Redesigning a minibinder against a Streptomyces MaoC/PaaZ protein

The target is a MaoC/PaaZ C-terminal domain-containing protein from Streptomyces, and the starting design is a helical minibinder of 64 residues. All structures and effects on binding described here come from computation, not laboratory measurement.

Target sequence: MTSTERDRAARDAVGDLMGVAPPAGAPEGRHHGGRVNGAGPLRAFTTAELPDHVGQVLGTSADHRIDQERVDAFARVTGDDQWIHVDPGRARAAGGTIVHGHLLLSLIPVMSTEAFTVTDAVRTVNHRLDGVRFRAPVPTGEGVRGRFRLTGARPRVRDWYELVLGVEIELLDGPVVCRAVQTYLCALRT

Starting design: MSLAEFVEQAMENFDEMNLMQKIRAHHQLHRLQKQHAEELDDPEIKARADELDEIFVDSFEGKF

This is the structural model for those sequences.
Amino acid sequence: MTSTERDRAARDAVGDLMGVAPPAGAPEGRHHGGRVNGAGPLRAFTTAELPDHVGQVLGTSADHRIDQERVDAFARVTGDDQWIHVDPGRARAAGGTIVHGHLLLSLIPVMSTEAFTVTDAVRTVNHRLDGVRFRAPVPTGEGVRGRFRLTGARPRVRDWYELVLGVEIELLDGPVVCRAVQTYLCALRT
Amino acid sequence: MSLAEFVEQAMENFDEMNLMQKIRAHHQLHRLQKQHAEELDDPEIKARADELDEIFVDSFEGKF
């Protein structure tokens, strides 16, 4: 078998692995924190209830589709303008651009507000983000959602309350693309 | 295609895939694990699927 014949056979085999034709890119979706189909019911908790839910998924966010305009805006704001994110022409050989890993992390705050609420909190503060693992790239135009598992819940001093959340960001109907541990502090009413 | 068949074919052809093909095959692995969840009761199939998953994840190093 010649080199050209081998290359063609390999391309055919890869096409078979993909099943149906490769996705053309994600359908147009809502941007800027909008909700889409796929979000679970928004669950509400008091801090008194939260310890009984340690180990449980509190909720899943709405779907977030990340188009090239959003990727380009993130690149401009952060200065992270690597070609794989912002140069569709150069990225074409790889099959298209990909979403920044840090852009995925930046979605955690809005995703958490879509996944659950703490009704006796007067404000919530980002305290820590730990254990970040990037597991798979997200093609530009694809959608993601965040799943929030409560892993810790305890009072803090001066009427603060600590929540520790295991976060899995996943492609819609696809693998987990990023894991992290988000700690929030909730200020309670006095 | 069964999950076991997909896993072996993907391993055999891994080096021929470009980045986006690897991303989409990784997505397909996830779909097949859901569609054929009963195959994961076989520890040999589960171990191979987990190995392929980590091969994909390792190949994405620096692609973030």

The binder lays its second helix across several target loops. Its Met20 makes a backbone hydrogen bond with target Ala94, its Ile23 rests on target Pro137 and Pro139, and its His26, His27, His30 and Arg31 meet the target loop from Asp173 to Pro175. Binder Asp53 and Glu54 form salt bridges with target Arg135, while binder Phe60 and Phe64 cover target Ala136 and Pro137. The binder's first helix leans on target Leu17. Each variant is made from, and compared with, the best design so far, called the working design.

1. For the N18T/I23A/K63A variant, the predicted strength of binding stays about the same. Binder Ala23 only grazes target Pro137 and Pro139, which isoleucine covers, and positions 18 and 63 remain marginal. Binder Arg31 also loses its salt bridge with target Asp173. The contacts do not explain why these losses cost so little. The working design is unchanged.

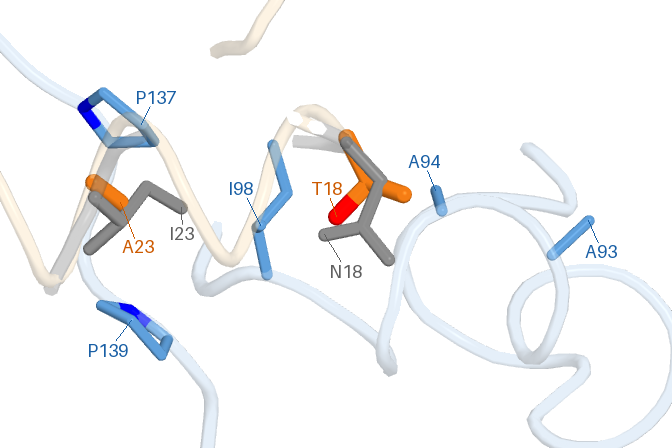
Binder edits I23A and N18T near target Ala93, Ala94, Pro137 and Pro139, with old side chains gray, new ones orange and target residues blue. In every panel, a dashed line is a polar contact in that particular model; the text counts only contacts that most of the models share.

2. The F6I/H27F variant is next, and the predicted verdict is an impaired binder. Binder Ile6 still touches target Leu17. Binder Phe27 adds contact with target Leu171 but cannot make histidine's hydrogen bonds to the backbone of target Asp173 and Gly174. A bulky ring without those bonds may fit poorly, although the edit at position 6 could also be responsible. Neither is kept.

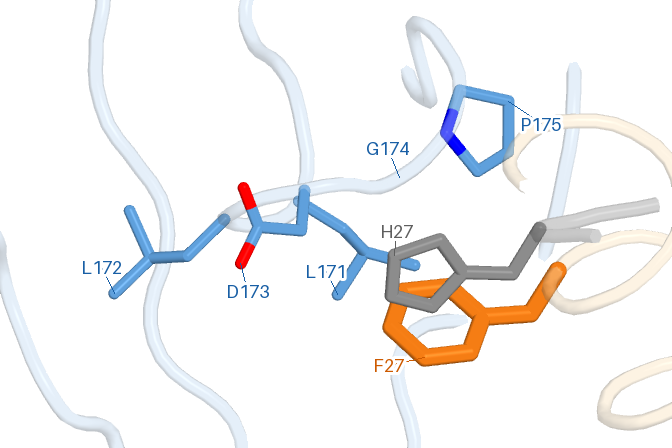
Binder edit H27F beside the target stretch from Leu171 to Pro175.

3. With A10L/F64M present, the binder's hold on the target is expected to loosen. Binder positions 9 and 10 both lose contact with target Leu17. Binder Met64 lies along target Phe134 to Pro137, as phenylalanine does, and gains a backbone hydrogen bond with target Gly101. A flexible chain may cover this surface less well than a flat ring, but the two edits cannot be separated. Both are dropped.

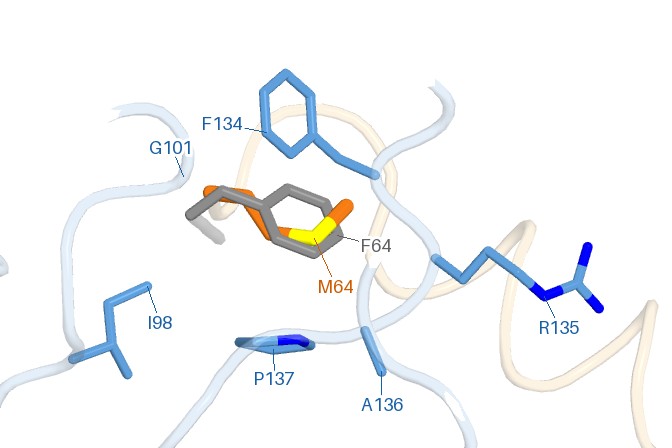
Binder edit F64M with target Ile98, Gly101 and Phe134 to Pro137.

4. For the R31D/F60L variant, the predicted strength of binding shrinks sharply. The binder can no longer be placed reliably, so only the old contacts offer clues. Binder Arg31 pairs with target Asp173, which an aspartate would probably repel, and leucine offers target Ala136 and Pro137 less surface than binder Phe60 does. The working design stands.

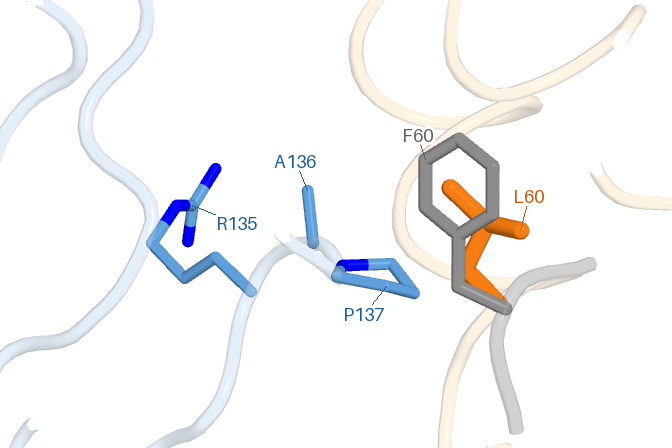
Binder edit F60L with target Arg135, Ala136 and Pro137.

5. On the Q28V/F64I variant, the computed verdict is an impaired binder. Binder Gln28 only brushes target Leu17, whereas its valine replacement settles against target Val20. Binder Ile64 keeps the neighbours that phenylalanine has. Despite other new contacts around target Met18 and Val20, binder Met20 loses its backbone hydrogen bond with target Ala94. That loss or the missing ring may outweigh the gains, and the edits are set aside.

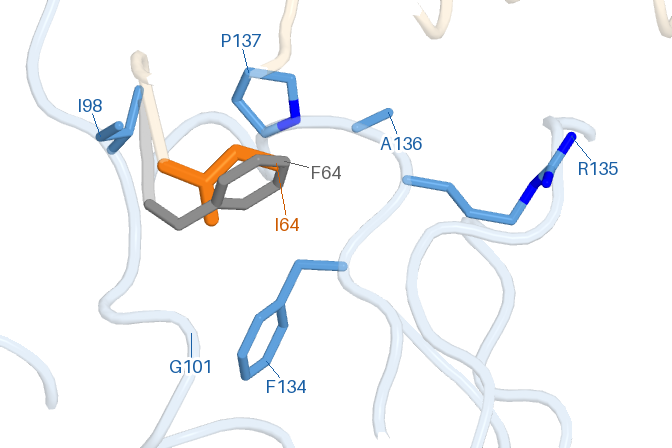
Binder edit F64I among target Ile98, Gly101 and Phe134 to Pro137.

6. Provided M20I/H30F/F64Y is present, the binder's hold is predicted to tighten. Binder Ile20 keeps the backbone bond to target Ala94 and now also presses against that residue. Binder Phe30 trades histidine's hydrogen bond for broader packing over target Asp173 to Pro175, while the neighbouring binder Arg31 loses its salt bridge. Binder Tyr64 retains an aromatic ring, hydrogen bonds to the backbone of target Arg135 and Ala136, and pairs its own backbone with that of target Gly101. Tyrosine plausibly suits a patch that mixes nonpolar surface with exposed backbone, though no single edit can take the credit. All three enter the working design.

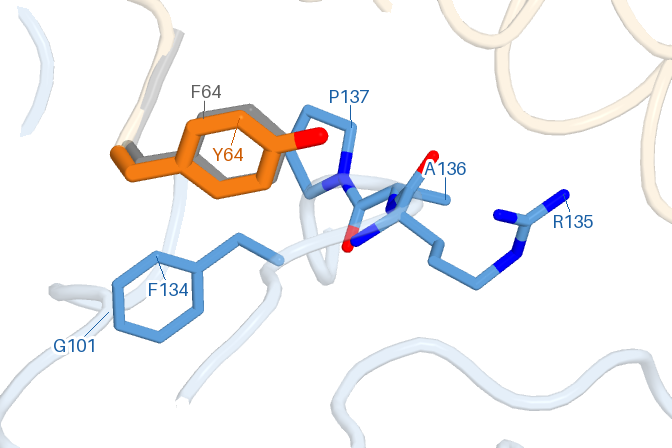
Binder edit F64Y beside target Gly101 and Phe134 to Pro137.

7. For the Q28R/A37P/K63L variant, the modelled strength of binding persists at about the same level. Binder Arg28 reaches the backbone of target Asp16 and Leu17 with hydrogen bonds that glutamine lacks, but binder Arg24 loses a salt bridge with target Glu142. Binder position 37 stays off the interface and position 63 at its fringe. Gains and losses may cancel, and nothing is carried forward.

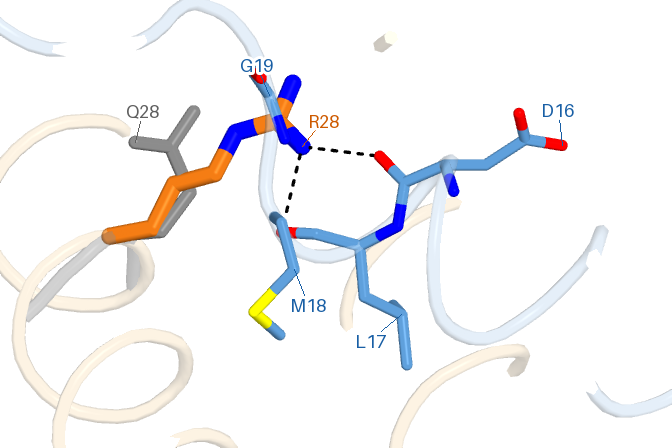
Binder edit Q28R near target Asp16, Leu17, Met18 and Gly19.

8. The E16S/H27T variant follows, and the predicted verdict is an improved binder. Binder Ser16 gives up glutamate's contact with target Ala10. Binder Thr27 touches only target Pro175, abandoning histidine's hydrogen bonds, while binder Arg31 regains its salt bridge with target Asp173. Those hydrogen bonds therefore look dispensable. A smaller residue may let the helix settle better against the loop, or removing the charge at position 16 may help. Both edits are kept.

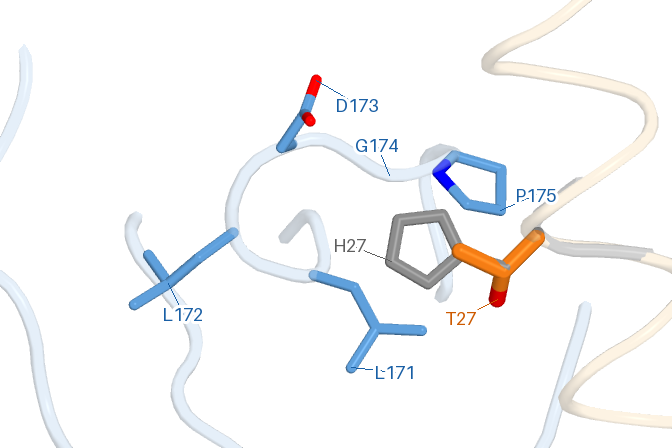
Binder edit H27T facing target Leu171 to Pro175.

9. With T27H/K63D present, the binder's hold is expected to loosen greatly. Binder His27 touches target Pro175, as threonine does, without recovering its earlier hydrogen bonds. Binder Asp63 loses even lysine's faint contact with target Ile98 and Pro137. The returning bulk and a carboxylate near nonpolar residues are both possible causes, but such small contact changes hardly explain so large a drop. The variant is discarded.

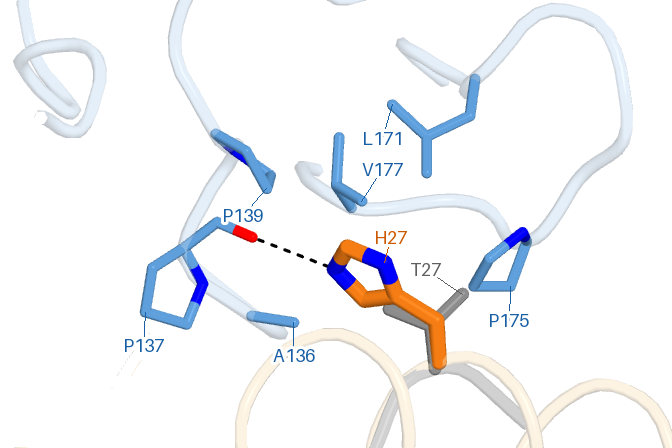
Binder edit T27H near target Pro137, Pro139, Leu171 and Pro175, with the old binder laid onto the new pose.

10. For the H26W/K63Y variant, the predicted strength of binding is little changed. Binder Trp26 extends histidine's contact with target Pro175 to target Ala136 and Val177, and binder Tyr63 rests on target Ile98 and Pro137, which lysine only skims. However, binder Tyr64 loses its hydrogen bond to target Ala136, perhaps offsetting the added packing. The working design stays as it is.

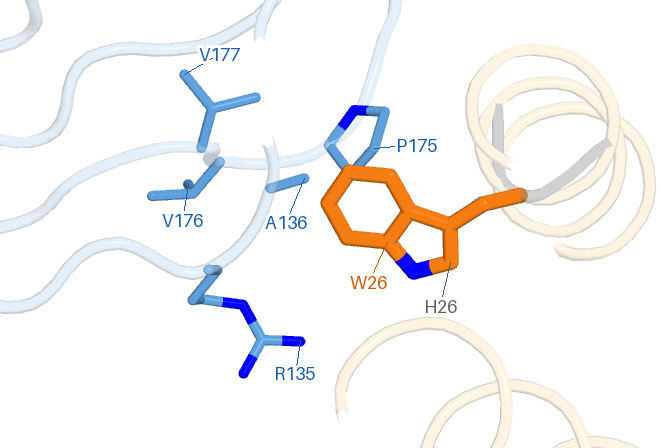
Binder edit H26W near target Arg135, Ala136 and Pro175 to Val177, with the old binder overlaid on the new pose.

11. On the H26F/K63Y variant, the computed verdict is an improved binder. Binder Phe26 spans target Ala136 and Pro175, where histidine meets only the proline, and binder Tyr63 lies against target Ile98. Only position 26 differs from the previous variant, so phenylalanine is favored over tryptophan there, possibly because it fills the space without disturbing the hydrogen bonds of binder Tyr64. The separate value of K63Y is unknown. Both edits join the working design.

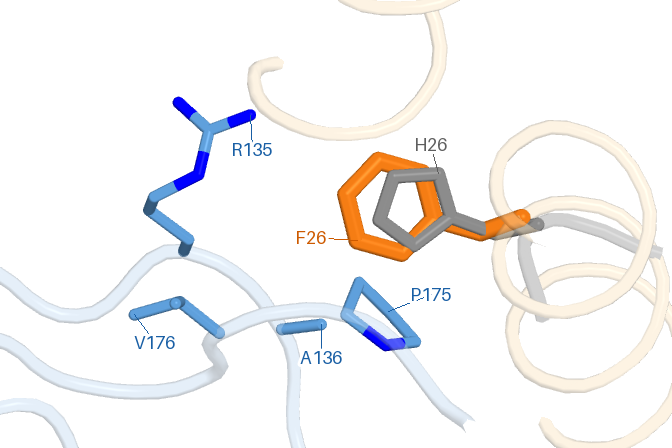
Binder edit H26F with target Arg135, Ala136, Pro175 and Val176.

12. Provided L19M/I20R is present, the binder's hold is predicted to loosen. Binder Met19 keeps target Ala94 but loses leucine's contacts with target Ile84 and Ile98. Binder Arg20 gains a hydrogen bond to the backbone of target Gly95 while leaving target Gly96. New polar contacts probably fail to repay the lost hydrophobic packing, and neither edit is kept.

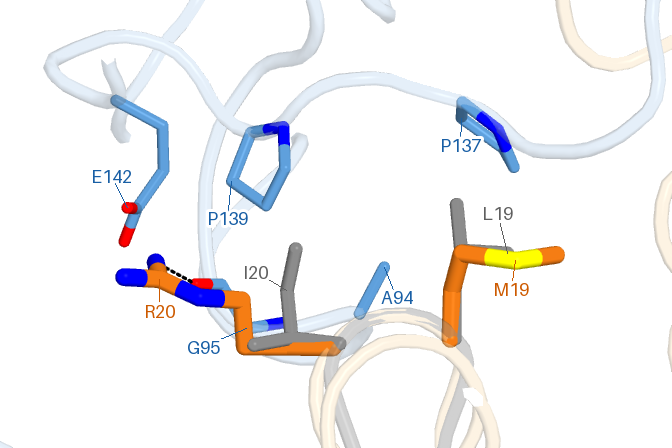
Binder edits I20R and L19M near target Ala94, Gly95, Pro139 and Glu142, with the old binder laid onto the new pose.

13. The F26R/Y64F variant is predicted to be an impaired binder. Binder Arg26 hydrogen bonds to the backbone of target Val176, but it leaves target Ala136 and brings a positive charge close to target Arg135. Binder Phe64 still covers its patch, without any of the hydrogen bonds seen with tyrosine. Repulsion and lost bonds may both contribute. The edits are dropped.

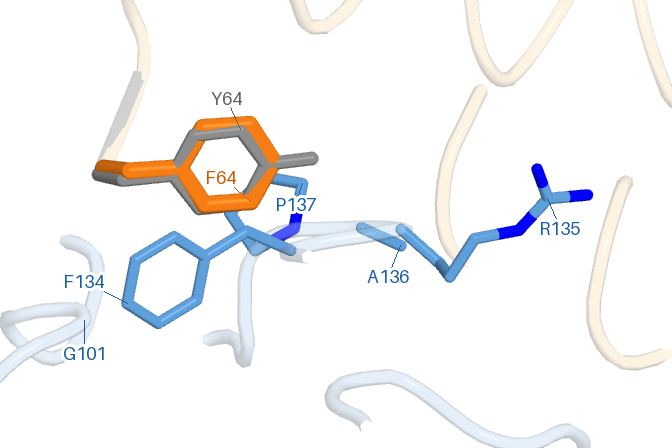
Binder edit Y64F against target Gly101 and Phe134 to Pro137.

14. For the F30T/F60Y variant, the modelled strength of binding shrinks greatly. Binder Thr30 keeps target Gly174 and Pro175 but no longer covers target Asp173, and binder Tyr63 slips off target Ile98. Binder Tyr60 meets target Ala136 and Pro137 just as phenylalanine does, though its hydroxyl gains no hydrogen bond to the target and may be costly to bury. The contacts explain the size of the drop only in part. The working design stands.

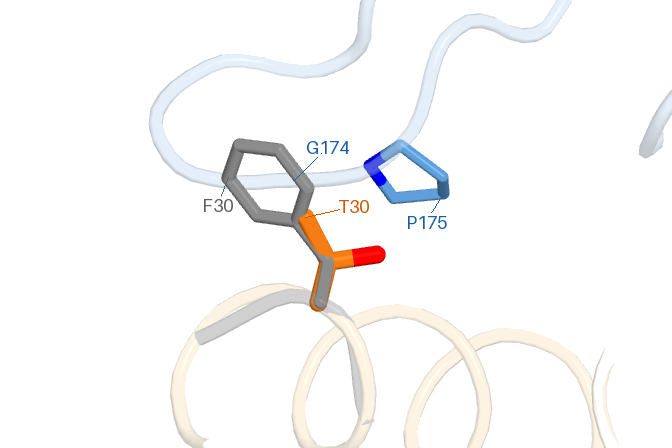
Binder edit F30T beside target Gly174 and Pro175, with the old binder overlaid on the new pose.

15. With D53G/F60R present, the binder's hold is expected to loosen sharply. No trustworthy arrangement of the complex emerges, so the explanation rests on the old contacts. Glycine removes binder Asp53's salt bridge with target Arg135 and may destabilize the helix. Arginine replaces the ring covering target Ala136 and Pro137 with a charge that target Arg135 could repel. Neither edit is carried forward.

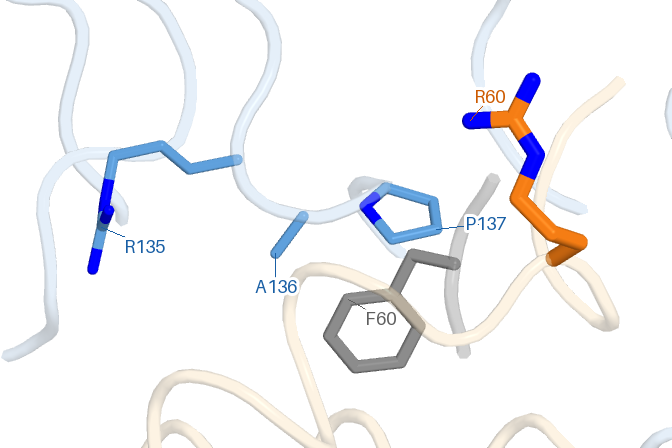
Binder edit F60R near target Arg135, Ala136 and Pro137, with the variant laid onto the earlier design's pose.

The best design overall is variant 11, which carries E16S/M20I/H26F/H27T/H30F/K63Y/F64Y. It is predicted to bind far better than the starting design, and its interface is modelled with confidence.

Final design: MSLAEFVEQAMENFDSMNLIQKIRAFTQLFRLQKQHAEELDDPEIKARADELDEIFVDSFEGYY

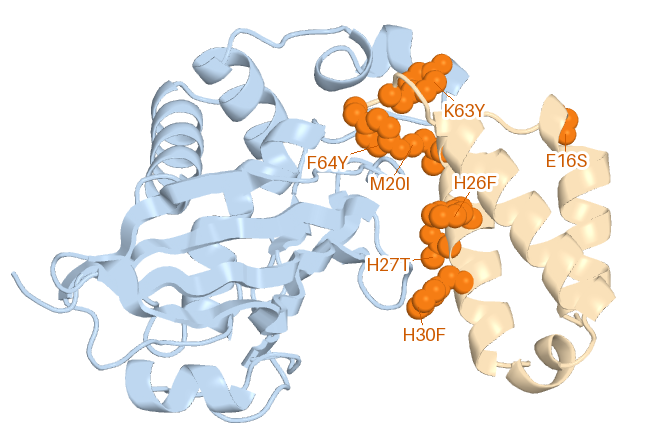
The whole final complex, with the target pale blue, the binder pale orange and side chains that differ from the start as orange spheres.

Against this target, the predictions favor nonpolar side chains that cover loops rich in proline, glycine and alanine, supported by hydrogen bonds to the exposed backbone. Binder Leu19 and Ile20 supply branched aliphatic packing and backbone bonds at target Ala94. Binder Ile23 covers target Pro137 and Pro139, although one variant tolerates alanine there. Around target Pro175, the favored combination is phenylalanine at binder positions 26 and 30, a small threonine at 27 and an arginine at 31 that reaches target Asp173. Along target Phe134 to Pro137, it is binder Val57, Phe60 and a hydrogen-bonding Tyr64, with binder Asp53 pairing with target Arg135 and binder Tyr63 resting on target Ile98.

The predictions disfavor variants that put like charges near target Arg135 or Asp173, introduce charge at binder position 20 or an acid at 63, place a ring at 27, replace Phe60, or remove the ring at 30 or 64. Because these edits come in combinations, each warning is an inference. Extra contacts with target Asp16 to Val20 bring no predicted gain in the variants that add them, and position 26 suggests that a well-fitted ring is worth more than a larger one.